Substitutions in a nanobody against a response regulator receiver protein

The target is a response regulator receiver protein from Bacteroidales: MGDVIDDRPLILVAEDNASNYLLIEILLKHTYRLIHAQNGREAVAFFQSHHPQLILMDIKMPEMNGYEATSEIRKSSADIPIIAVTAYAFTEDEKRILENGFNGYLSKPIKAQTLLQKIKEFLN

The starting nanobody, numbered sequentially along its chain, is: EVQLQESGGGLVQAGGSLRLSCAASGRTSSVYGMGWFRQAPGKEREFVAEIYLNYDITYYADSVKGRFTISRDNAKNTVYLQMNSLKPEDTAVYYCAALDRRLRDYAYWGQGTQVTVSS

Predicted complex (target, then binder):
Amino acid sequence: MGDVIDDRPLILVAEDNASNYLLIEILLKHTYRLIHAQNGREAVAFFQSHHPQLILMDIKMPEMNGYEATSEIRKSSADIPIIAVTAYAFTEDEKRILENGFNGYLSKPIKAQTLLQKIKEFLN
Amino acid sequence: EVQLQESGGGLVQAGGSLRLSCAASGRTSSVYGMGWFRQAPGKEREFVAEIYLNYDITYYADSVKGRFTISRDNAKNTVYLQMNSLKPEDTAVYYCAALDRRLRDYAYWGQGTQVTVSS
């Protein structure tokens, strides 16, 4: 048996909370390859060095938040899907998110069906 | 440290069923998932099924989906693999393994139990 090429899409997950990341990993690791950024700075750096096909970006992170990280990424990529992960679920939050460079959003607590469905919407 | 003890292996005819058990003991509070792997002679160990203890989430290899079911008792220290519609290609040593929260990987392994499916 020769080497197996893993051609599953690479998803960058920007999440500073270890328990939240563990849940995302549990839900996604059998379908996608994952790389974990623990803050916005790492998210920008890993985007540049690993070329993911989609980004799950927590909005609230210390120092460089999800809006700031997304703004940096959009300087070099208009097209990569970025899905915001947020504790806020009110209608005005969605409009603000989509106007600030995100392609969609997920509310916490993350549900498996919703997460998988949203990712499939943008990965084709 | 976590110790894993498999049981339930044996010889069964094709089309038959077996149920494997894996009892976990020791410092199990760091265990967040458990799984089953198998290894046939001369082949690499392969994933069979896993269950995440706090989320009621299960995954299966394509080769066993629909035939095997992983489950656990309410005490969370024993997992089971119900193997139905067994085929000769299911013949292997089956290993229980446990996911460690700190390492986020399978850190603990049982000694294995032999399953032999005769044609």
């Amino acid at each position: 048996m020769g080497d197996v090429i893993d051609d599953r899409p690479l998803i960058l997950v920007a999440e500073d909370n270890a328990s939240n990341y563990l849940l995302i990993e549990i839900l996604l690791k059998h379908t996608y390859r994952l790389i974990h950024a623990q803050n916005g700075r790492e998210a920008v750096a890993f985007f540049q060095s690993h070329h993911p096909q989609l980004i799950l970006m927590d909005i609230k992170m210390p120092e460089m938040n999800g809006y700031e990280a997304t703004s940096e990424i959009r300087k070099s990529s208009a097209d990569i899907p970025i899905i915001a992960v947020t504790a806020y679920a009110f209608t005005e939050d969605e409009k603000r998110i989509l106007e600030n460079g995100f392609n969609g959003y997920l509310s916490k607590p993350i549900k498996a069906q919703t997460l998988l469905q949203k990712i499939k919407e943008f990965l084709n | 440290e976590v110790q894993l003890q498999e049981s339930g292996g044996g010889l069964v005819q094709a089309g038959g069923s077996l149920r494997l058990s894996c009892a976990a003991s020791g410092r199990t509070s760091s265990v967040y998932g458990m799984g089953w792997f198998r290894q046939a002679p001369g082949k690499e160990r392969e994933f069979v099924a896993e269950i995440y203890l706090n989320y009621d989430i299960t995954y299966y290899a394509d080769s066993v989906k629909g035939r095997f079911t992983i489950s656990r008792d309410n005490a969370k220290n024993t997992v089971y693999l119900q193997m139905n519609s067994l085929k000769p290609e299911d013949t292997a040593v089956y290993y229980c393994a446990a996911l460690d929260r700190r390492l986020r990987d399978y850190a603990y392994w049982g000694q294995g139990t032999q399953v032999t499916v005769s044609s």

Every structure and outcome here comes from computational prediction of the interface, not from measurement.

1. We begin without a reliable model of how the nanobody docks. Might a mutant carrying Tyr32Phe in CDR1, with Glu50Gln and Ile57Tyr in CDR2, be expected to bind more poorly? Yes, poorer binding is expected, and the starting sequence remains the baseline. The docking is still uncertain, so we cannot single out a cause.

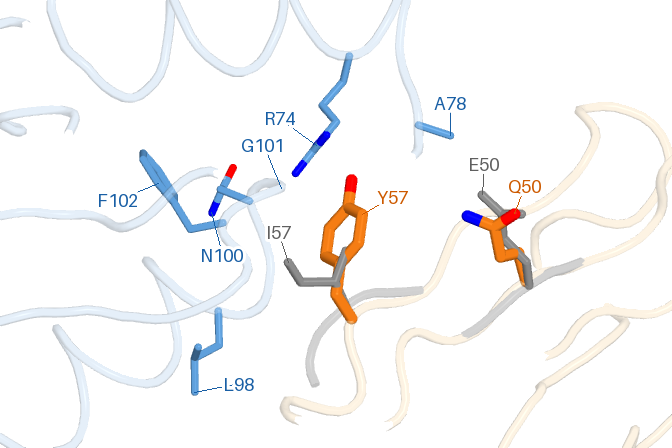
Ile57Tyr and Glu50Gln, with the old binder laid onto the new pose near target Arg74, Leu98 and Phe102; old side chains are gray, new ones orange and target residues blue. In every panel, a dashed line is a polar contact in that particular model; the discussion ignores those that don't recur across predictions.

2. The binder's Tyr59, in CDR2, has no dependable contacts yet. Is binding lost with Tyr59Leu? Yes, predicted binding declines, and tyrosine stays. The aromatic ring may matter, but neither complex is modelled firmly enough to show why.

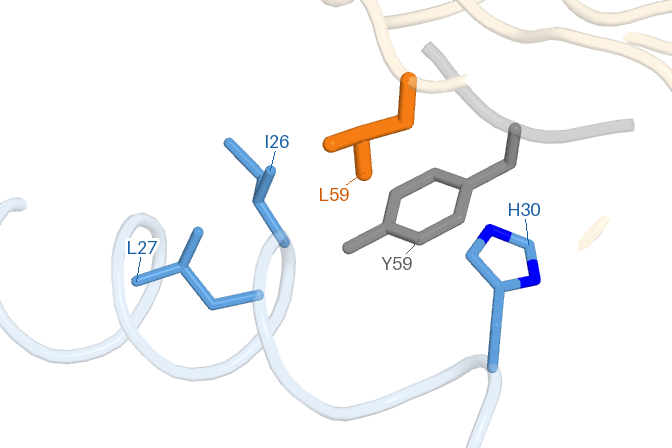
Tyr59Leu beside target Ile26, Leu27 and His30.

3. If the binder carried Glu50Ser, Tyr55Ile and Arg104Leu, all at positions whose partners are still unclear, would its binding get stronger? No, it is predicted to weaken instead, and the baseline stands. Two charges and a ring disappear together, with no trustworthy structure to separate their effects.

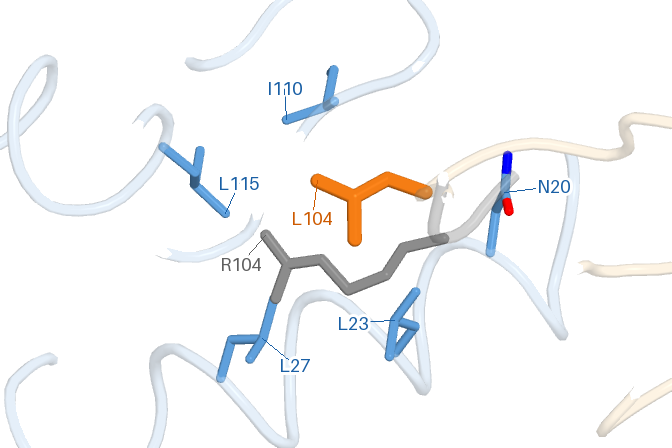
Arg104Leu, with the old binder laid onto the new pose near target Asn20, Leu23 and Leu27.

4. The binder's Arg101, in CDR3, likewise has no established partner. Might the Arg101Leu mutant be expected to bind more poorly? No; it should bind better, and it becomes the baseline. A credible docking now emerges, with Leu101 just brushing target Leu22. A nonpolar side chain probably suits that neighbor better than a charged one, though so light a contact is only a partial explanation.

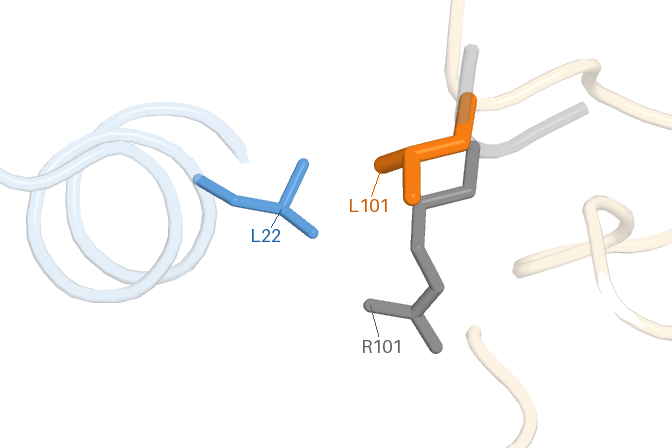
Arg101Leu beside target Leu22.

5. In this baseline, Arg104 of CDR3 rests against target Leu22 and forms a salt bridge with target Glu25. Is binding lost with Arg104Gly? Yes, predicted binding falls sharply, so arginine stays. The mutant has no convincing placement, plausibly because glycine supplies neither packing nor a partner for the carboxylate, and may loosen the loop.

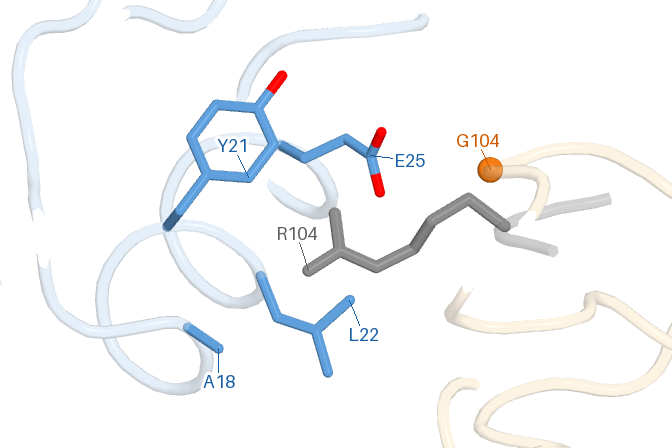
Arg104Gly near target Tyr21, Leu22 and Glu25.

6. The binder's Tyr32 lies against target Leu22 and Ile26. Would Tyr32Asp make binding stronger? No, it is predicted to weaken greatly, and the substitution is dropped. The docking becomes uncertain. A short, charged side chain is probably a poor replacement for a ring covering two hydrophobic residues.

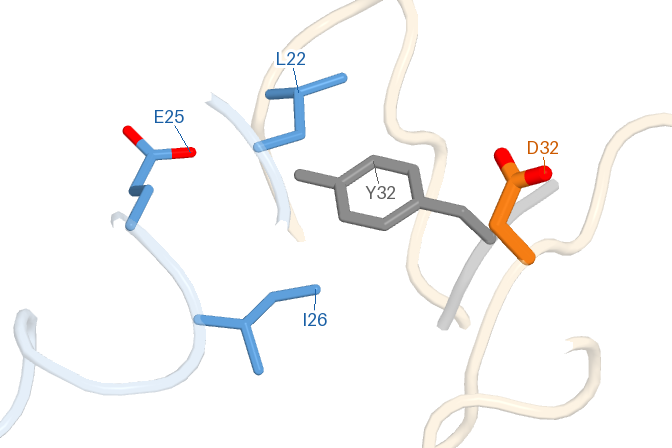
Tyr32Asp near target Leu22, Glu25 and Ile26.

7. The binder's Tyr59 hydrogen-bonds to the backbone of target Ile26 and Leu27 and leans on His30. Its Leu103 has no lasting contact, while its Arg104 meets target Leu22 and Glu25. Might we expect poorer binding from Tyr59Trp, Leu103Ile and Arg104His together? No; binding should improve, and all three enter the baseline. Trp59 keeps the bond to target Ile26 and covers Leu27 and His30. His104 lies against target Tyr21 and Glu25, hydrogen-bonding to the latter, while Ile103 remains unengaged. Elsewhere, the binder's Tyr32 gains a hydrogen bond to target Glu25, and its Phe47 and Leu101 settle against target His30 and Leu22, respectively. A closer overall fit seems likely, but no single substitution can take the credit.

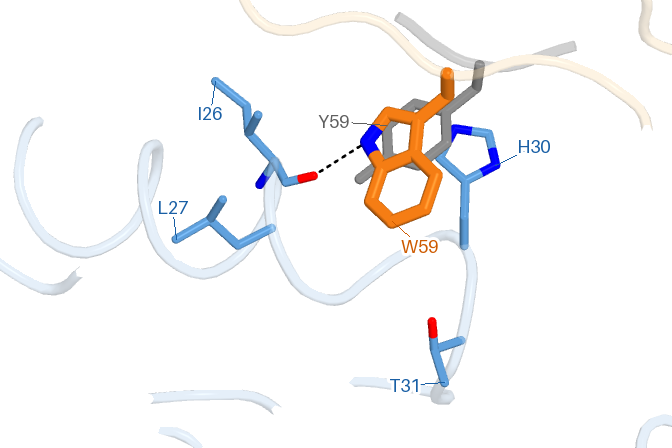
Tyr59Trp beside target Ile26, Leu27, His30 and Thr31.

8. The binder's Trp59 now spans target Ile26, Leu27 and His30. Is binding lost with Trp59Gln? Yes, computed binding declines steeply, and tryptophan is retained. The mutant cannot be placed reliably. Glutamine can also donate a hydrogen bond, which suggests that the broad ring surface is what it fails to replace.

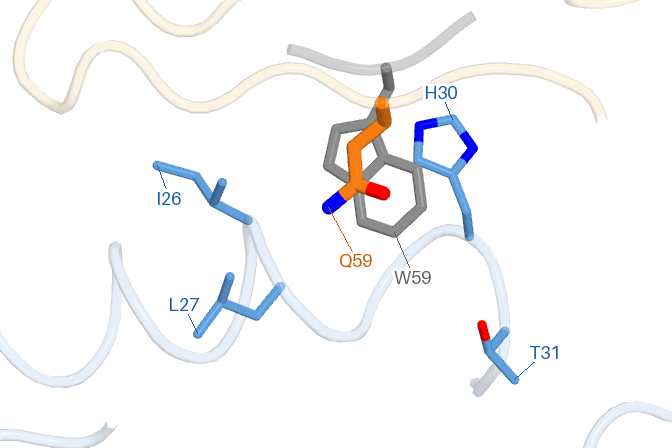
Trp59Gln beside target Ile26, Leu27, His30 and Thr31.

9. The binder's Tyr55 touches target Leu23 and Ile26, its Trp59 covers target Leu27 and His30, and its His104 meets target Tyr21 and Glu25. With Tyr55Phe and the reversions Trp59Tyr and His104Arg, would binding get stronger? No, it is predicted to be much weaker, so the baseline holds. Phe55 keeps the same partners, Tyr59 recovers its earlier backbone bonds and Arg104 its salt bridge, but the binder's Tyr32 loses its bond to target Glu25. That loss and reduced packing on target Leu27 may contribute, although the three substitutions cannot be disentangled.

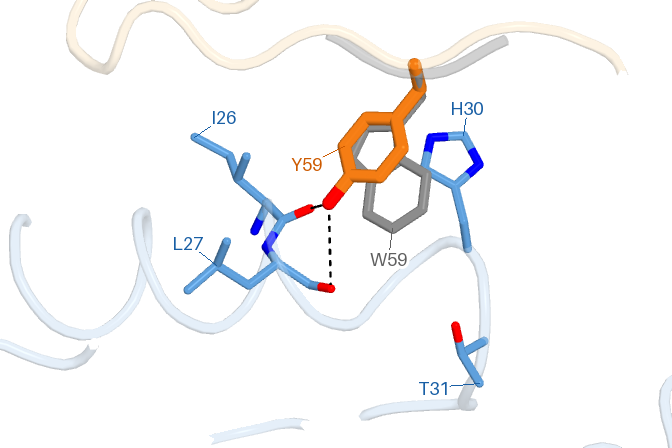
Trp59Tyr beside target Ile26, Leu27, His30 and Thr31.

10. Leu53, in CDR2, makes no persistent contact with the target. Might the Leu53Trp mutant be expected to bind more poorly? No; it should bind better, and it becomes the baseline. Trp53 finds no steady partner either. The binder's Glu50 gains packing against target His30, while its Tyr52 loses a hydrogen bond to target Lys29. The loop may shift favorably, but the contacts do not clearly explain the gain.

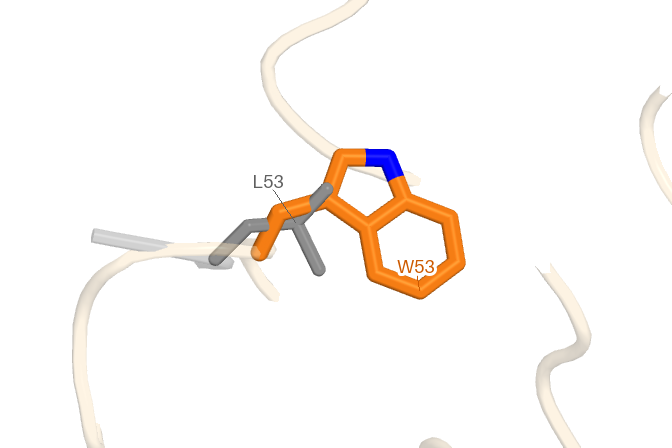
Leu53Trp, with no target residue close enough to draw.

11. The binder's Glu50 forms a salt bridge with target Lys29 and both touches and hydrogen-bonds to His30. Its His104 meets target Tyr21 and Glu25, while its Asp105 has no regular partner. Is binding lost with Glu50Tyr, His104Lys and Asp105Phe? Yes, the predicted loss is large, and none is kept. No dependable docking remains. Removing the salt bridge is a plausible cause, though the other substitutions may share the blame.

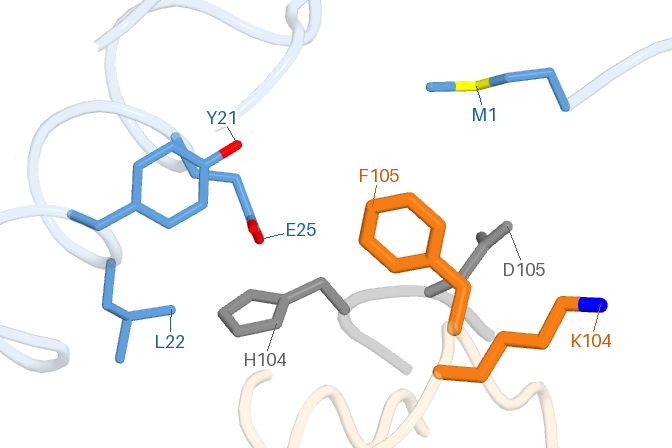
His104Lys and Asp105Phe, with the mutant laid onto the earlier pose near target Tyr21, Leu22 and Glu25.

12. The binder's Tyr52 and Tyr55 both touch target Ile26, with Tyr55 also reaching Leu23, and its Leu101 sits against target Leu22. Would Tyr52Trp, Tyr55Trp and Leu101Tyr strengthen binding? No, it is expected to weaken greatly, leaving the baseline unchanged. The mutant's placement is unresolved. All three side chains grow, so crowding at one or more positions is a reasonable guess.

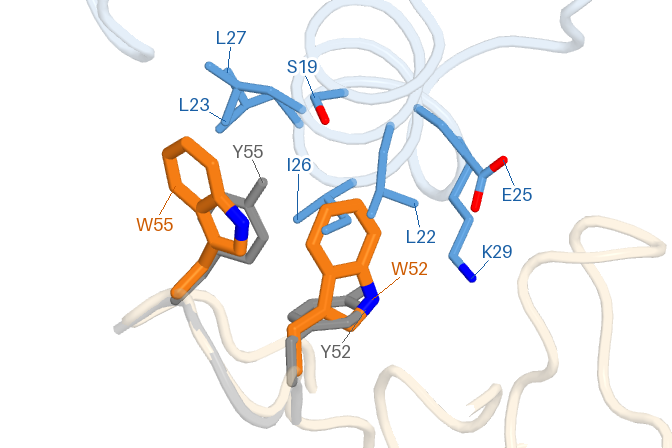
Tyr55Trp and Tyr52Trp, with the mutant laid onto the earlier pose near target Leu22, Leu23 and Ile26.

13. Leu99, in CDR3, only grazes target Lys29. Might Leu99Asp be expected to give poorer binding? Yes, much poorer binding is expected, and leucine stays. Asp99 also just grazes the lysine, forming no salt bridge. The binder's Tyr52 regains its bond to that lysine, and its His104 shifts its packing from target Glu25 to Leu22. Perhaps leucine supports the loop's shape in a way that a charged residue cannot.

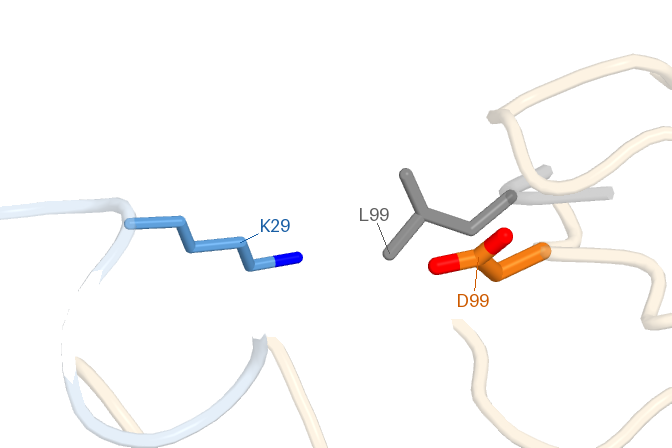
Leu99Asp near target Lys29.

14. The binder's Tyr32 now combines packing on target Leu22 and Ile26 with a hydrogen bond to Glu25. Is binding lost with Tyr32Asn? Yes, predicted binding drops heavily, and tyrosine remains. The docking again becomes unreliable. Since neutral asparagine fares badly, as aspartate does, the missing ring and reach are a likelier explanation than charge alone.

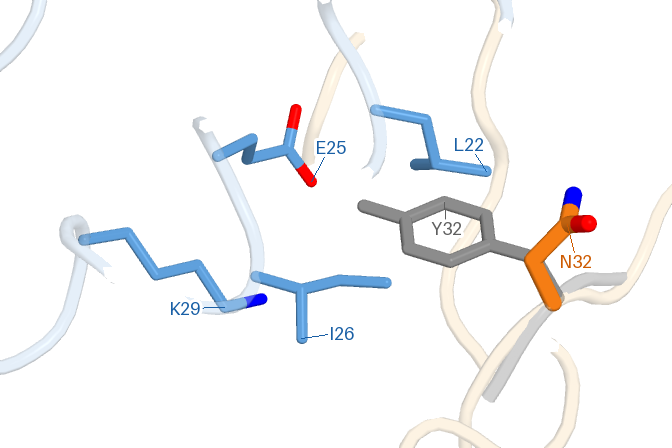
Tyr32Asn, with the mutant laid onto the earlier pose near target Leu22, Glu25 and Ile26.

15. The binder's His104 rests on target Tyr21 and Glu25 and hydrogen-bonds to that glutamate. If the binder carried His104Glu, would binding get stronger? No, it is predicted to weaken, so histidine is kept. Glu104 still touches target Tyr21 but leaves Glu25 to contact and hydrogen-bond with target His36. Repulsion between the carboxylates probably redirects it, and the new bond apparently does not compensate.

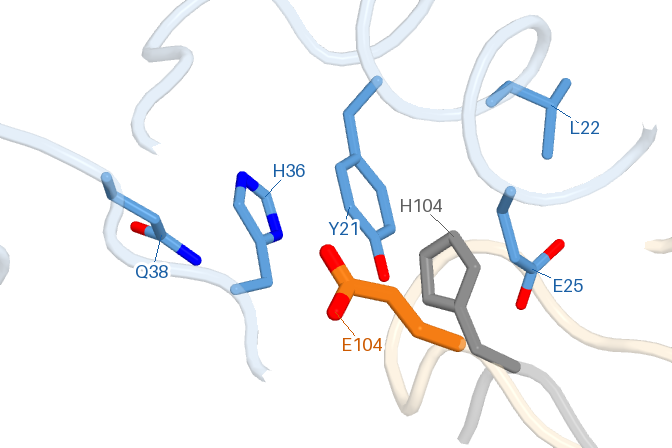
His104Glu near target Tyr21, Glu25 and His36.

16. The binder's Trp59 bonds to the backbone of target Ile26 and covers Leu27 and His30. Might the Trp59Leu mutant be expected to bind more poorly? Yes, far poorer binding is expected, and the baseline stands. Leu59 keeps only the contact with target His30. Hydrophobicity alone seems insufficient without tryptophan's breadth and hydrogen-bond donor.

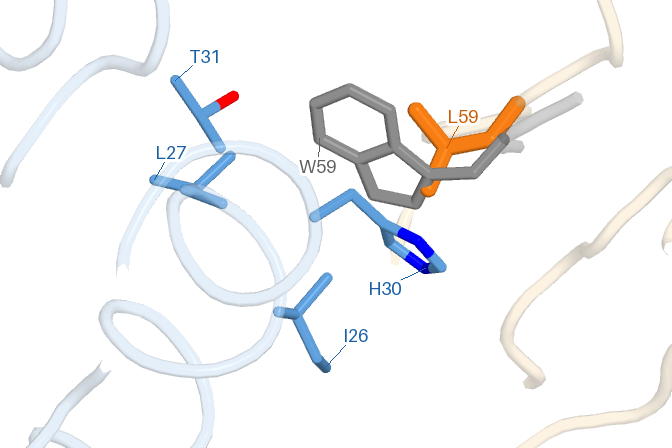
Trp59Leu beside target Ile26, Leu27, His30 and Thr31.

The best design overall is mutant 10, which carries Leu53Trp, Tyr59Trp, Arg101Leu, Leu103Ile and Arg104His. It is predicted to bind far better than the starting nanobody, with moderate confidence in the modelled interface.

Its sequence is: EVQLQESGGGLVQAGGSLRLSCAASGRTSSVYGMGWFRQAPGKEREFVAEIYWNYDITWYADSVKGRFTISRDNAKNTVYLQMNSLKPEDTAVYYCAALDLRIHDYAYWGQGTQVTVSS

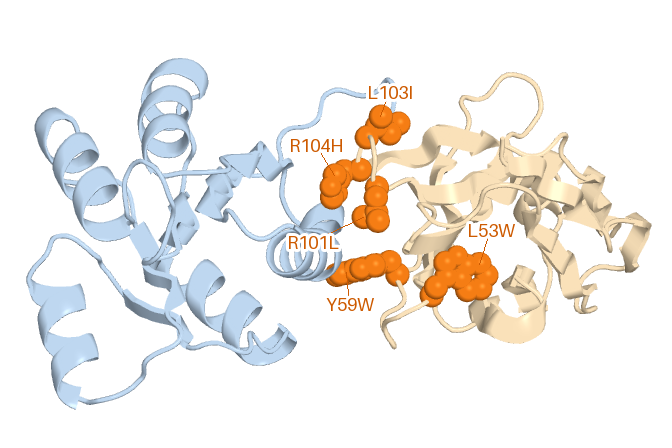
The whole final complex, with the target pale blue, the binder pale orange and side chains that differ from the start as orange spheres.

So what does this target want from a binder? The predictions favor aromatic and aliphatic side chains over its helical patch of Leu22, Leu23, Ile26 and Leu27, supplied by the binder's Tyr32, Tyr52, Tyr55, Ile57, Trp59 and Leu101. The evidence is clearest at binder positions 32 and 59, where large rings both pack and hydrogen-bond.

Around that patch, they favor complementary polar groups: binder His104 for target Glu25, and binder Glu50 for target Lys29 and His30, although position 50 is never changed alone. The binder's framework adds Phe47 against target His30, while its Glu44 lies near target Asp3, a possible repulsion left untested. Binder Trp53 and Leu99 are also preferred despite little or no direct contact.

The predictions argue against smaller side chains at binder positions 32 and 59, acidic ones at 32, 99 and 104, glycine at 104, arginine at 101, and enlarging 52, 55 and 101 together.